How does a small protein grip a surface where greasy side chains lie between clusters of negative charge? It has to cover the hydrocarbon while leaving each carboxylate with water or a polar partner. That is the problem posed by our target, a DUF4116 domain-containing protein from an unclassified Variovorax.

Here is the target, possibly one domain of the full protein: MNAALQTNAAYYARLLATVQHNGFLLRTINRREWTEELMLAAVRSEGRALQLIPDPSQAVIRAAVEQDGDALRYVVEQTDEICAVACRQWLSALHHIADDDMRERVIEELIEEGVLSNHPFNEAANAPAYAG

And here is our starting minibinder, 63 residues long: MKKKKKMSKASKRRIIRAFMKIMKLFEKIVDRSPNRREVKAFLNQILVKLFKKLFEEAKKEEQ

Co-folded model of the target and the binder:
């Protein structure tokens, strides 16, 4: 009997690596093994893998739309916050918002935040890197 | 005439409807690309600029 081949940590690390490589491969893993960490890793690799996850936690939902705004189409209970997160990632996610009034509120929020502004300086995200 | 803080609801919905076909087309282009994240970033810049231009033009017509 080779107990080394049955170490929980080594086997689990392989499962994580699988979904980190391609989040859709979550479907090939036995559902008994779907820990919160594994599901987060899957949607952080591919947000659209959210469609594979029944009854996802709020953390999994947020991670999915942060990775890919189009994952919003798989969110059953849409909120202003989650919709805005999705649309900041990908403006086209607006067409996945089911409620017209919510979509308008999200648009107004994005305008106020400057996401839809004409300020090209918003691309300057390397402020801590000083060159001498 | 007093300036409105927000664009009218009818104008917002017209702009969104005009963009629906474009947003769906861009989603298809992204889905077919091996470089999904890079293509989305590029197409997103186009969407943002077009959206701003249409909103600005609609605000002027309401004035």
């Amino acid at each position: 009997m080779n107990a080394a081949l049955q170490t929980n940590a080594a086997y689990y690390a392989r499962l994580l690596a699988t979904v980190q490589h391609n989040g859709f491969l979550l479907r090939t893993i036995n559902r008994r093994e779907w820990t919160e960490e594994l599901m987060l890793a899957a949607v952080r690799s591919e947000g659209r893998a959210l469609q594979l996850i029944p009854d996802p936690s709020q953390a999994v939902i947020r991670a999915a739309v942060e990775q890919d705004g189009d994952a919003l189409r798989y969110v059953v209970e849409q909120t202003d916050e989650i919709c805005a997160v999705a649309c900041r990632q990908w403006l086209s996610a607006l067409h996945h918002i089911a409620d017209d009034d919510m979509r308008e509120r999200v648009i107004e929020e994005l305008i106020e935040e400057g996401v839809l502004s004409n300020h090209p300086f918003n691309e300057a995200a390397n402020a801590p890197a000083y060159a001498g | 005439m007093k300036k409105k803080k927000k664009m009218s609801k009818a104008s917002k919905r017209r702009i969104i409807r005009a963009f629906m076909k474009i947003m769906k087309l861009f989603e298809k282009i992204v889905d077919r690309s091996p470089n999904r994240r890079e293509v989305k970033a590029f197409l997103n810049q186009i969407l943002v600029k077009l959206f701003k231009k249409l909103f600005e033009e609609a605000k002027k017509e309401e004035q």

The structures and binding changes we discuss are all computed, with nothing measured at the bench.

The binder lays two helices across the site. In the middle, the target offers Trp90, Leu91, Ser92 and His95. To one side lie its Asp68 and Asp70; to the other, its Asp101, Glu104 and Glu108 border a hydrophobic patch of Ile107, Ile111 and Leu116. Each round edits the binder, beginning from the running best, and only a predicted improvement is carried forward.

Round one is p.Arg36Tyr, for which the model expects binding to fall. Arg36, on the binder's second helix, forms salt bridges with target Asp68 and Asp70, although it also lies against the target's positive Arg48. Tyrosine removes that repulsion and hydrogen bonds to target Glu46 and Arg48, but apparently this does not repay the lost bridges.

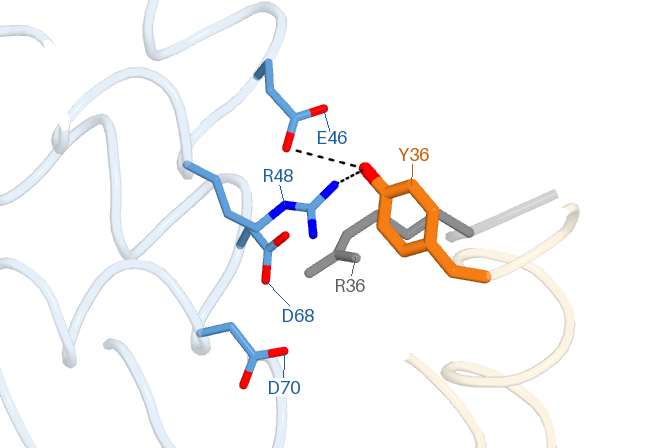
Here is p.Arg36Tyr, with the old side chain gray, the new one orange, and target Glu46, Arg48, Asp68 and Asp70 blue. The close-ups each come from a single predicted structure, whose polar contacts are dashed; a bond that most other predictions lack is treated as absent in the text.

In round two, the variant with p.Phe26Val and p.Arg36Ser shows poorer predicted binding. On the first helix, valine rests against target Trp90, which the phenylalanine only grazes. Serine, however, finds no lasting partner. We cannot separate the edits, but both replacements of Arg36 give up its salt bridges, and binder Lys40 picking up target Asp70 rescues neither.

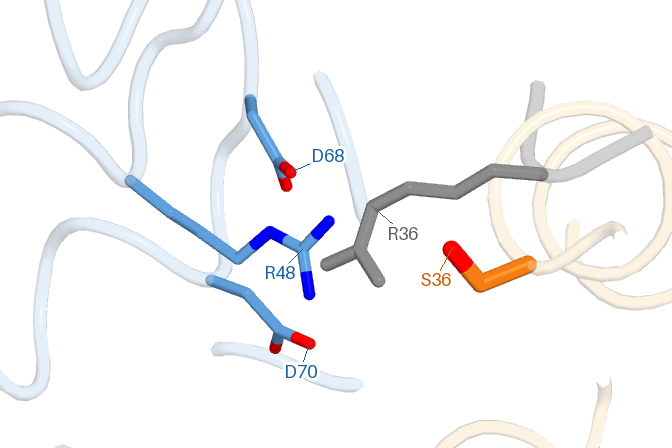
We see p.Arg36Ser with target Arg48, Asp68 and Asp70.

Round three brings p.Lys12Tyr and p.Ile16Gln, which leave predicted binding on par with the running best. Both sit on the first helix. Tyrosine exchanges a salt bridge to target Glu108 for packing against Ile107, while glutamine keeps the isoleucine's contact with Ile107 and adds a hydrogen bond to target Arg103. Gains and losses may cancel, and we keep neither edit.

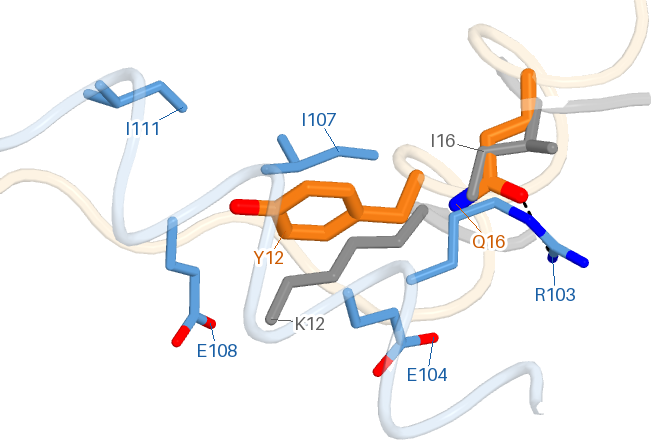
The edits p.Ile16Gln and p.Lys12Tyr appear with target Arg103, Glu104, Ile107, Glu108 and Ile111.

In round four, the expected effect of p.Arg13Glu with p.Met20Leu is that binding gets weaker. Leucine touches target His95 just as methionine does. The charge reversal, though, breaks a salt bridge from the first helix to target Glu104, and binder Met23 loses its backbone hydrogen bond to target Ser92. An acid facing an acidic patch is the natural suspect, although leucine may contribute.

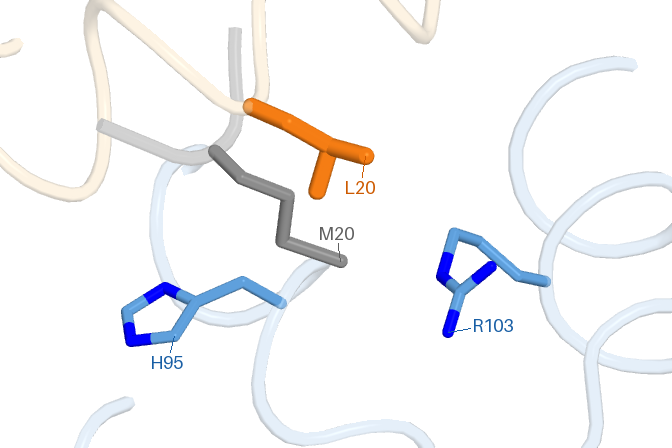
This is p.Met20Leu beside target His95 and Arg103.

As for round five, with p.Ile16Asp and p.Lys40Trp, predicted binding suffers badly. In the running best, Ile16 lies against target Ile107, while Lys40 pairs with target Asp68, hydrogen bonds to Gln89 and leans on Trp90. The variant cannot be placed reliably, so we have no new contacts to read. A charge against hydrocarbon could be costly, as could a bulky ring replacing a salt bridge.

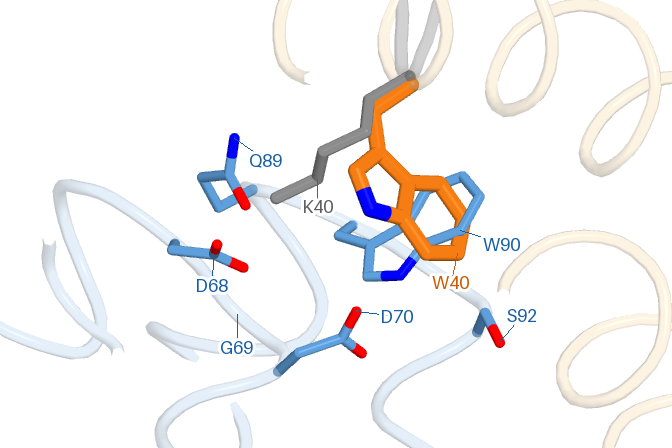
The variant is laid onto the earlier pose to show p.Lys40Trp with target Asp68, Asp70, Gln89 and Trp90.

For p.Leu47Ala, in round six, the model expects binding to fall. Leu47 reaches from the second helix to target Trp90, Leu91 and Ser92, whereas alanine reaches only Leu91. Binder Met23 picks up packing nearby but loses its backbone hydrogen bond to Ser92. The leucine's bulk seems necessary to fill this central space.

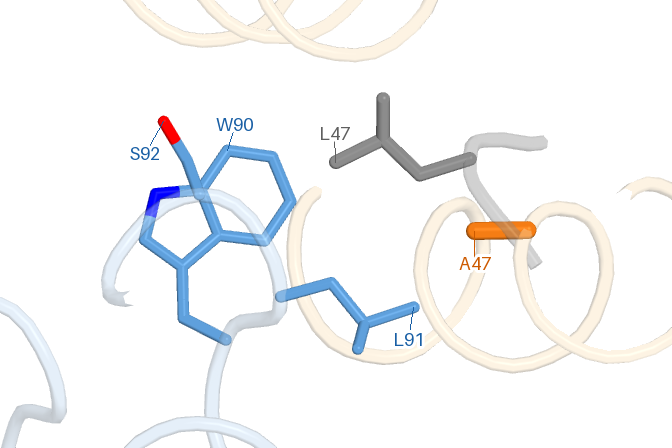
Here p.Leu47Ala is drawn with target Trp90, Leu91 and Ser92.

Round seven's variant, p.Lys9Leu with p.Leu43Gln, shows far poorer predicted binding. Beforehand, Lys9 on the first helix pairs with target Asp101, and Leu43 on the second covers part of target Trp90. Afterwards, no trustworthy arrangement emerges. Perhaps a polar amide is a poor neighbour for that indole ring, but the lysine's charge disappears at the same time.

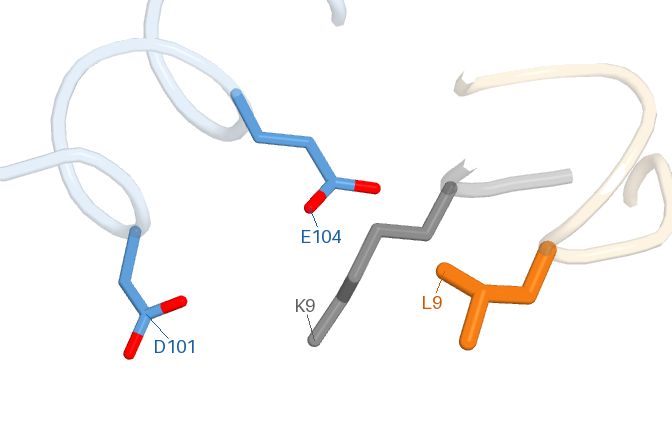
We see p.Lys9Leu with target Asp101 and Glu104.

In round eight, p.Glu27Asn and p.Asn44Val are predicted to make the binder far inferior to the running best. Glu27, on the first helix, hydrogen bonds to target His95. Asn44, on the second, sits against target Trp90 and hydrogen bonds to the backbone of Leu91. Where the variant sits is uncertain. Valine's side chain cannot make that backbone bond, which offers one explanation without clearing the other edit.

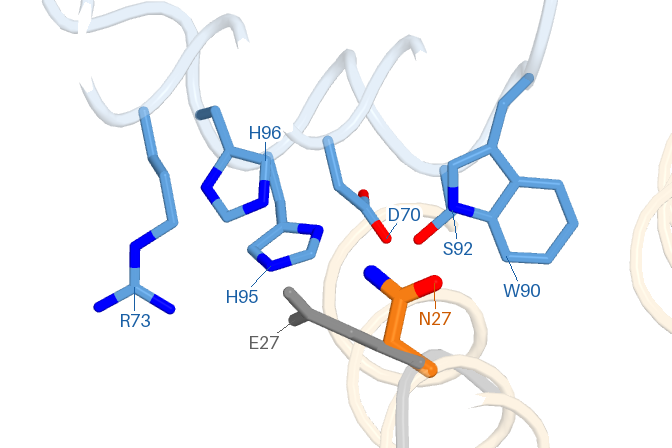
With the variant overlaid on the earlier pose, p.Glu27Asn appears among target Asp70, Trp90, Ser92, His95 and His96.

In round nine, the predicted effect of p.Glu27Leu is that binding gets weaker. Leucine removes a negative charge near target Asp70 and nestles against Trp90, Ser92 and His95. But the hydrogen bond to His95 goes, and the binder shifts. I infer that this spot prefers a side chain capable of hydrogen bonding.

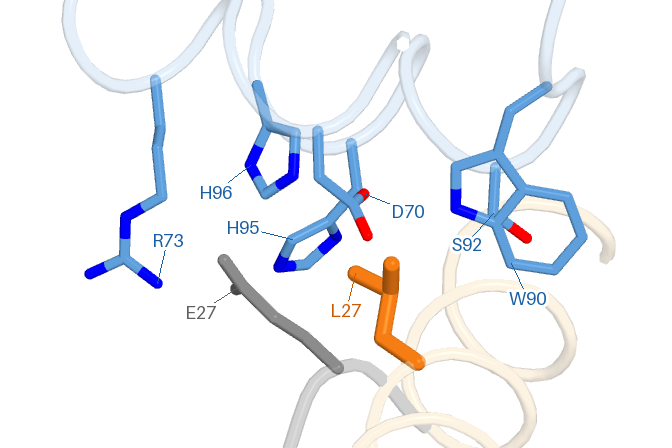
This is p.Glu27Leu among target Asp70, Trp90, Ser92, His95 and His96.

With p.Asn44Lys, in round ten, predicted binding suffers severely. No dependable placement is found, but here a single edit is responsible. Lysine is long and charged, and probably cannot reproduce the compact amide's fit between target Trp90 and the Leu91 backbone. Positive charge alone seems insufficient, even at an acidic site.

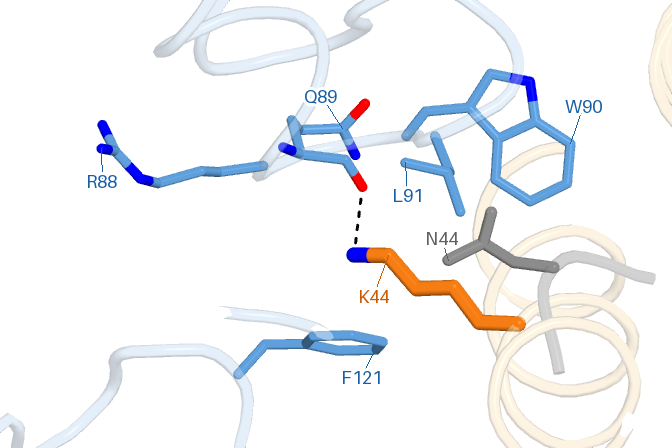
Here is p.Asn44Lys with target Arg88, Gln89, Trp90, Leu91 and Phe121.

Round eleven is p.Met23Ala, and the model expects binding to rise. Met23, on the first helix, contacts target Ser92, Leu94 and His95. Alanine retains only the packing and backbone hydrogen bond with Ser92, so the contacts alone do not explain the gain. Possibly a small, helix-favoring residue lets the helix settle more comfortably. This variant becomes the running best.

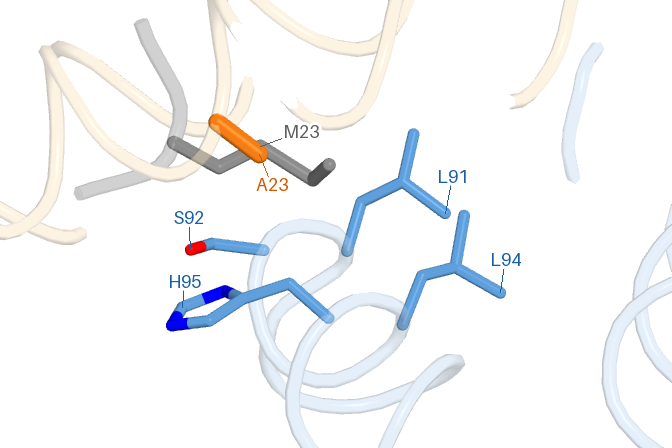
We see p.Met23Ala with target Leu91, Ser92, Leu94 and His95.

In round twelve, the variant with p.Lys4Phe and p.Lys52Gln shows better predicted binding. Lys4, in the binder's opening loop, has no stable partner, whereas phenylalanine lies across target Ile107, Glu108 and Ile111. On the second helix, glutamine keeps the contact with target Asn118 but gives up those with Leu116 and Ser117, and binder Phe55 leaves target Ile111. An aromatic ring covering the hydrophobic patch is an attractive explanation, though neither edit is tested alone. Both join Ala23 in the running best.

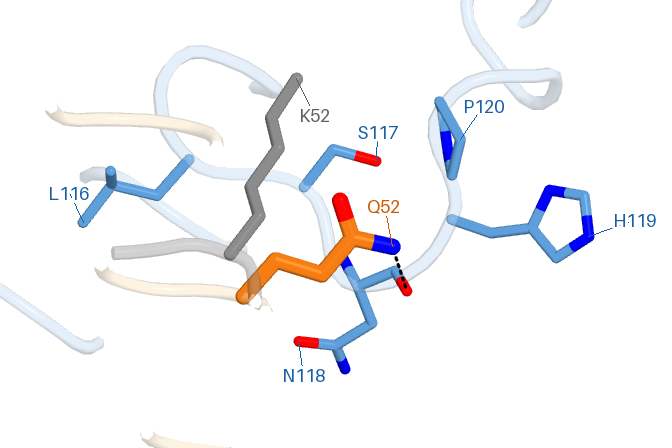
The edit p.Lys52Gln appears with target Leu116, Ser117, Asn118, His119 and Pro120.

Round thirteen combines p.Arg36Tyr and p.Asn44His, which are expected to make the binder far inferior to the running best. Tyrosine again forfeits the bridges to target Asp68 and Asp70. Asn44 by now hydrogen bonds to the backbone of target Gln89 as well as Leu91, and histidine keeps only the Leu91 bond. The drop exceeds that for tyrosine alone, suggesting that histidine adds a cost, although the background has also changed.

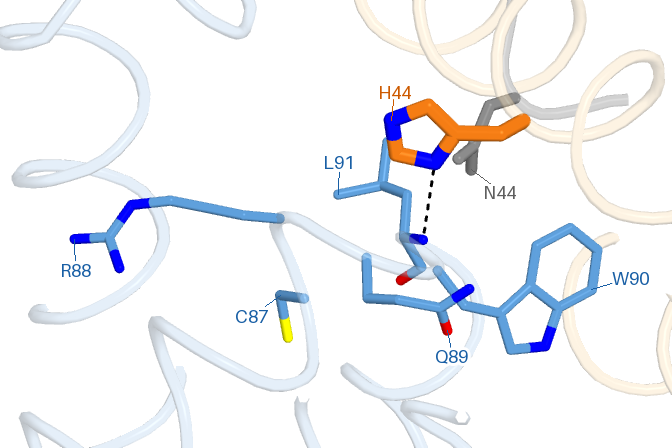
This is p.Asn44His beside target Arg88, Gln89, Trp90 and Leu91.

In round fourteen, the modelled effect of p.Val30Ile is that binding weakens. Either side chain reaches from the first helix to target Trp90, and only a distant contact, between binder Met1 and target Asn118, disappears. That explains little; the extra carbon may simply crowd the ring.

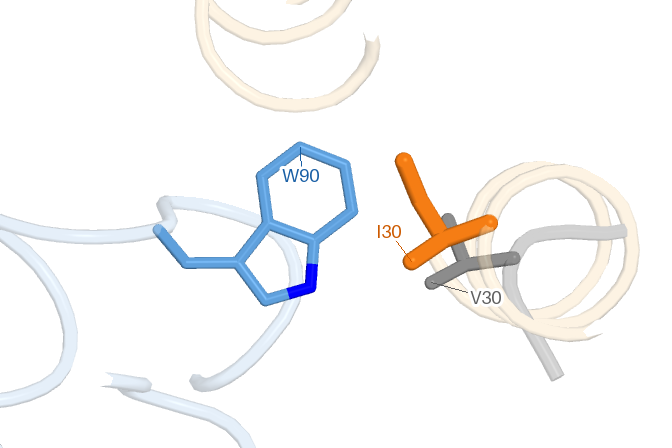
Here p.Val30Ile is drawn with target Trp90.

As for p.Gln45Glu, in round fifteen, predicted binding is essentially unaffected. Neither residue at this second-helix position engages the target steadily, so the new charge probably stays in water. Binder Met1 again lets go of target Asn118, which suggests that this contact matters little. The running best stands.

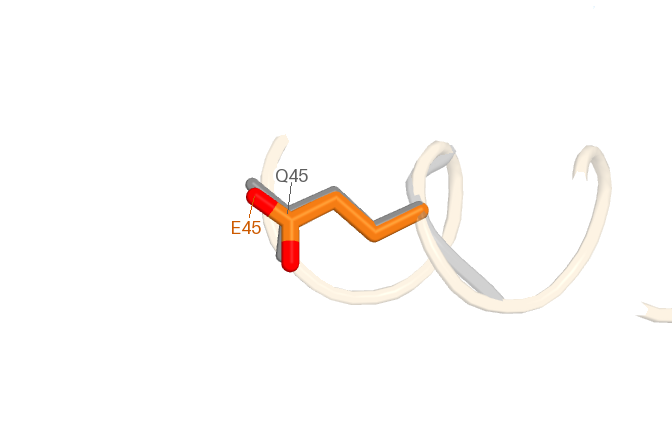
We see p.Gln45Glu, with no target residue near enough to draw.

For p.Glu27Gln, in round sixteen, the model expects binding to hold. In the running best, Glu27 hydrogen bonds to target His95 and His96 while lying close to the like-charged Asp70. Glutamine bonds instead to target Asp70, Trp90 and Ser92. One polar network appears to substitute for another, an option that leucine lacks. With no gain, we retain glutamate.

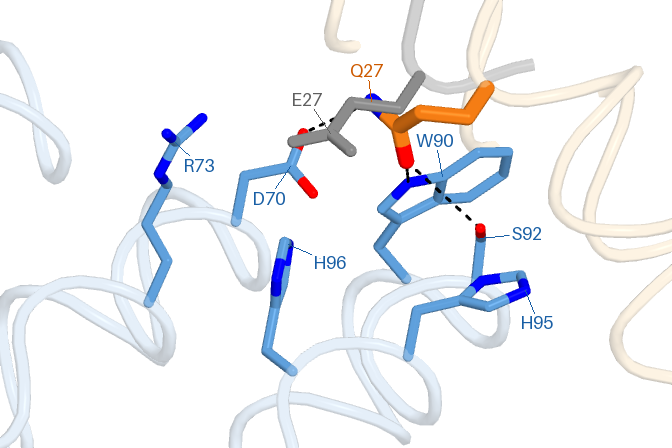
The edit p.Glu27Gln appears among target Asp70, Trp90, Ser92, His95 and His96.

In round seventeen, the p.Lys9Tyr variant shows roughly unchanged predicted binding. Lys9 now bridges to target Asp101 and Glu104, and tyrosine merely brushes them. These bridges may be worth little because water competes for the charges. That also points suspicion for round seven toward p.Leu43Gln, without proving it. The lysine stays.

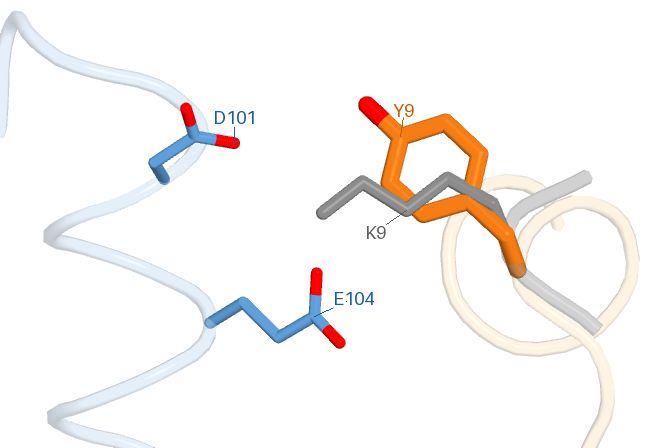
This is p.Lys9Tyr beside target Asp101 and Glu104.

In round eighteen, p.Lys2Arg is predicted to leave the binder on par with the running best. Lys2, in the opening loop, makes no persistent contact, while arginine touches target Glu112 and hydrogen bonds to its backbone. Pinning down a flexible end may cost as much as the bond returns, and the edit is not kept.

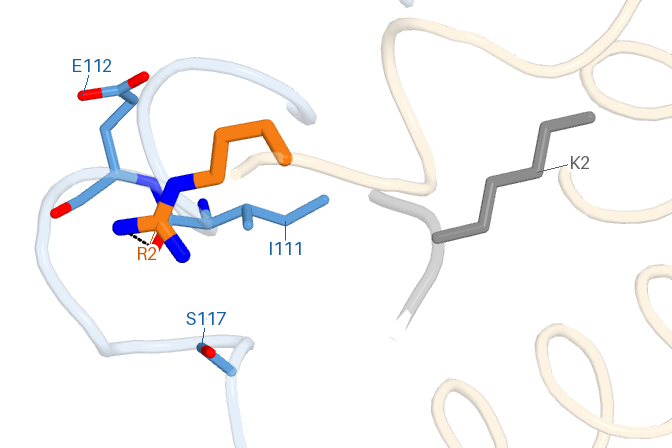
With the old binder laid onto the new pose, p.Lys2Arg appears beside target Ile111, Glu112 and Ser117.

The overall best, then, comes from round twelve and carries p.Lys4Phe, p.Met23Ala and p.Lys52Gln. It is predicted to bind far better than the start, and its interface is modelled with confidence.

Here is its sequence: MKKFKKMSKASKRRIIRAFMKIAKLFEKIVDRSPNRREVKAFLNQILVKLFQKLFEEAKKEEQ

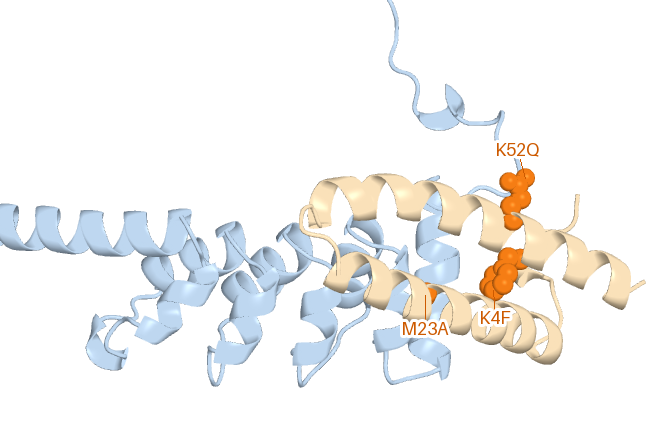
The whole final complex shows the target in pale blue and the binder in pale orange, with side chains that differ from the start as orange spheres.

So what does this target want from a binder? The predictions favor a closely fitted hydrophobic collar around its Trp90, with the binder supplying a full-sized leucine at 47, valine rather than isoleucine at 30, and probably a nonpolar residue at 43. Beside that collar, they favor asparagine at binder position 44 to bond with the target's backbone, a small alanine at 23 against target Ser92, and glutamate or glutamine at 27 for hydrogen bonding.

On the flanks, they favor binder Arg36, and perhaps Lys40, facing the target's Asp68 and Asp70 patch. They also favor binder Phe4 over target Ile107 and Ile111, at least in company with binder Gln52. Binder positions 2, 9 and 45 look more forgiving, as do 12 and 16 when changed together to tyrosine and glutamine. What the predictions discourage is hollowing out or crowding the collar, replacing binder Asn44 or Arg36, and, more tentatively, placing acids at binder positions 13 or 16, opposite the target's own.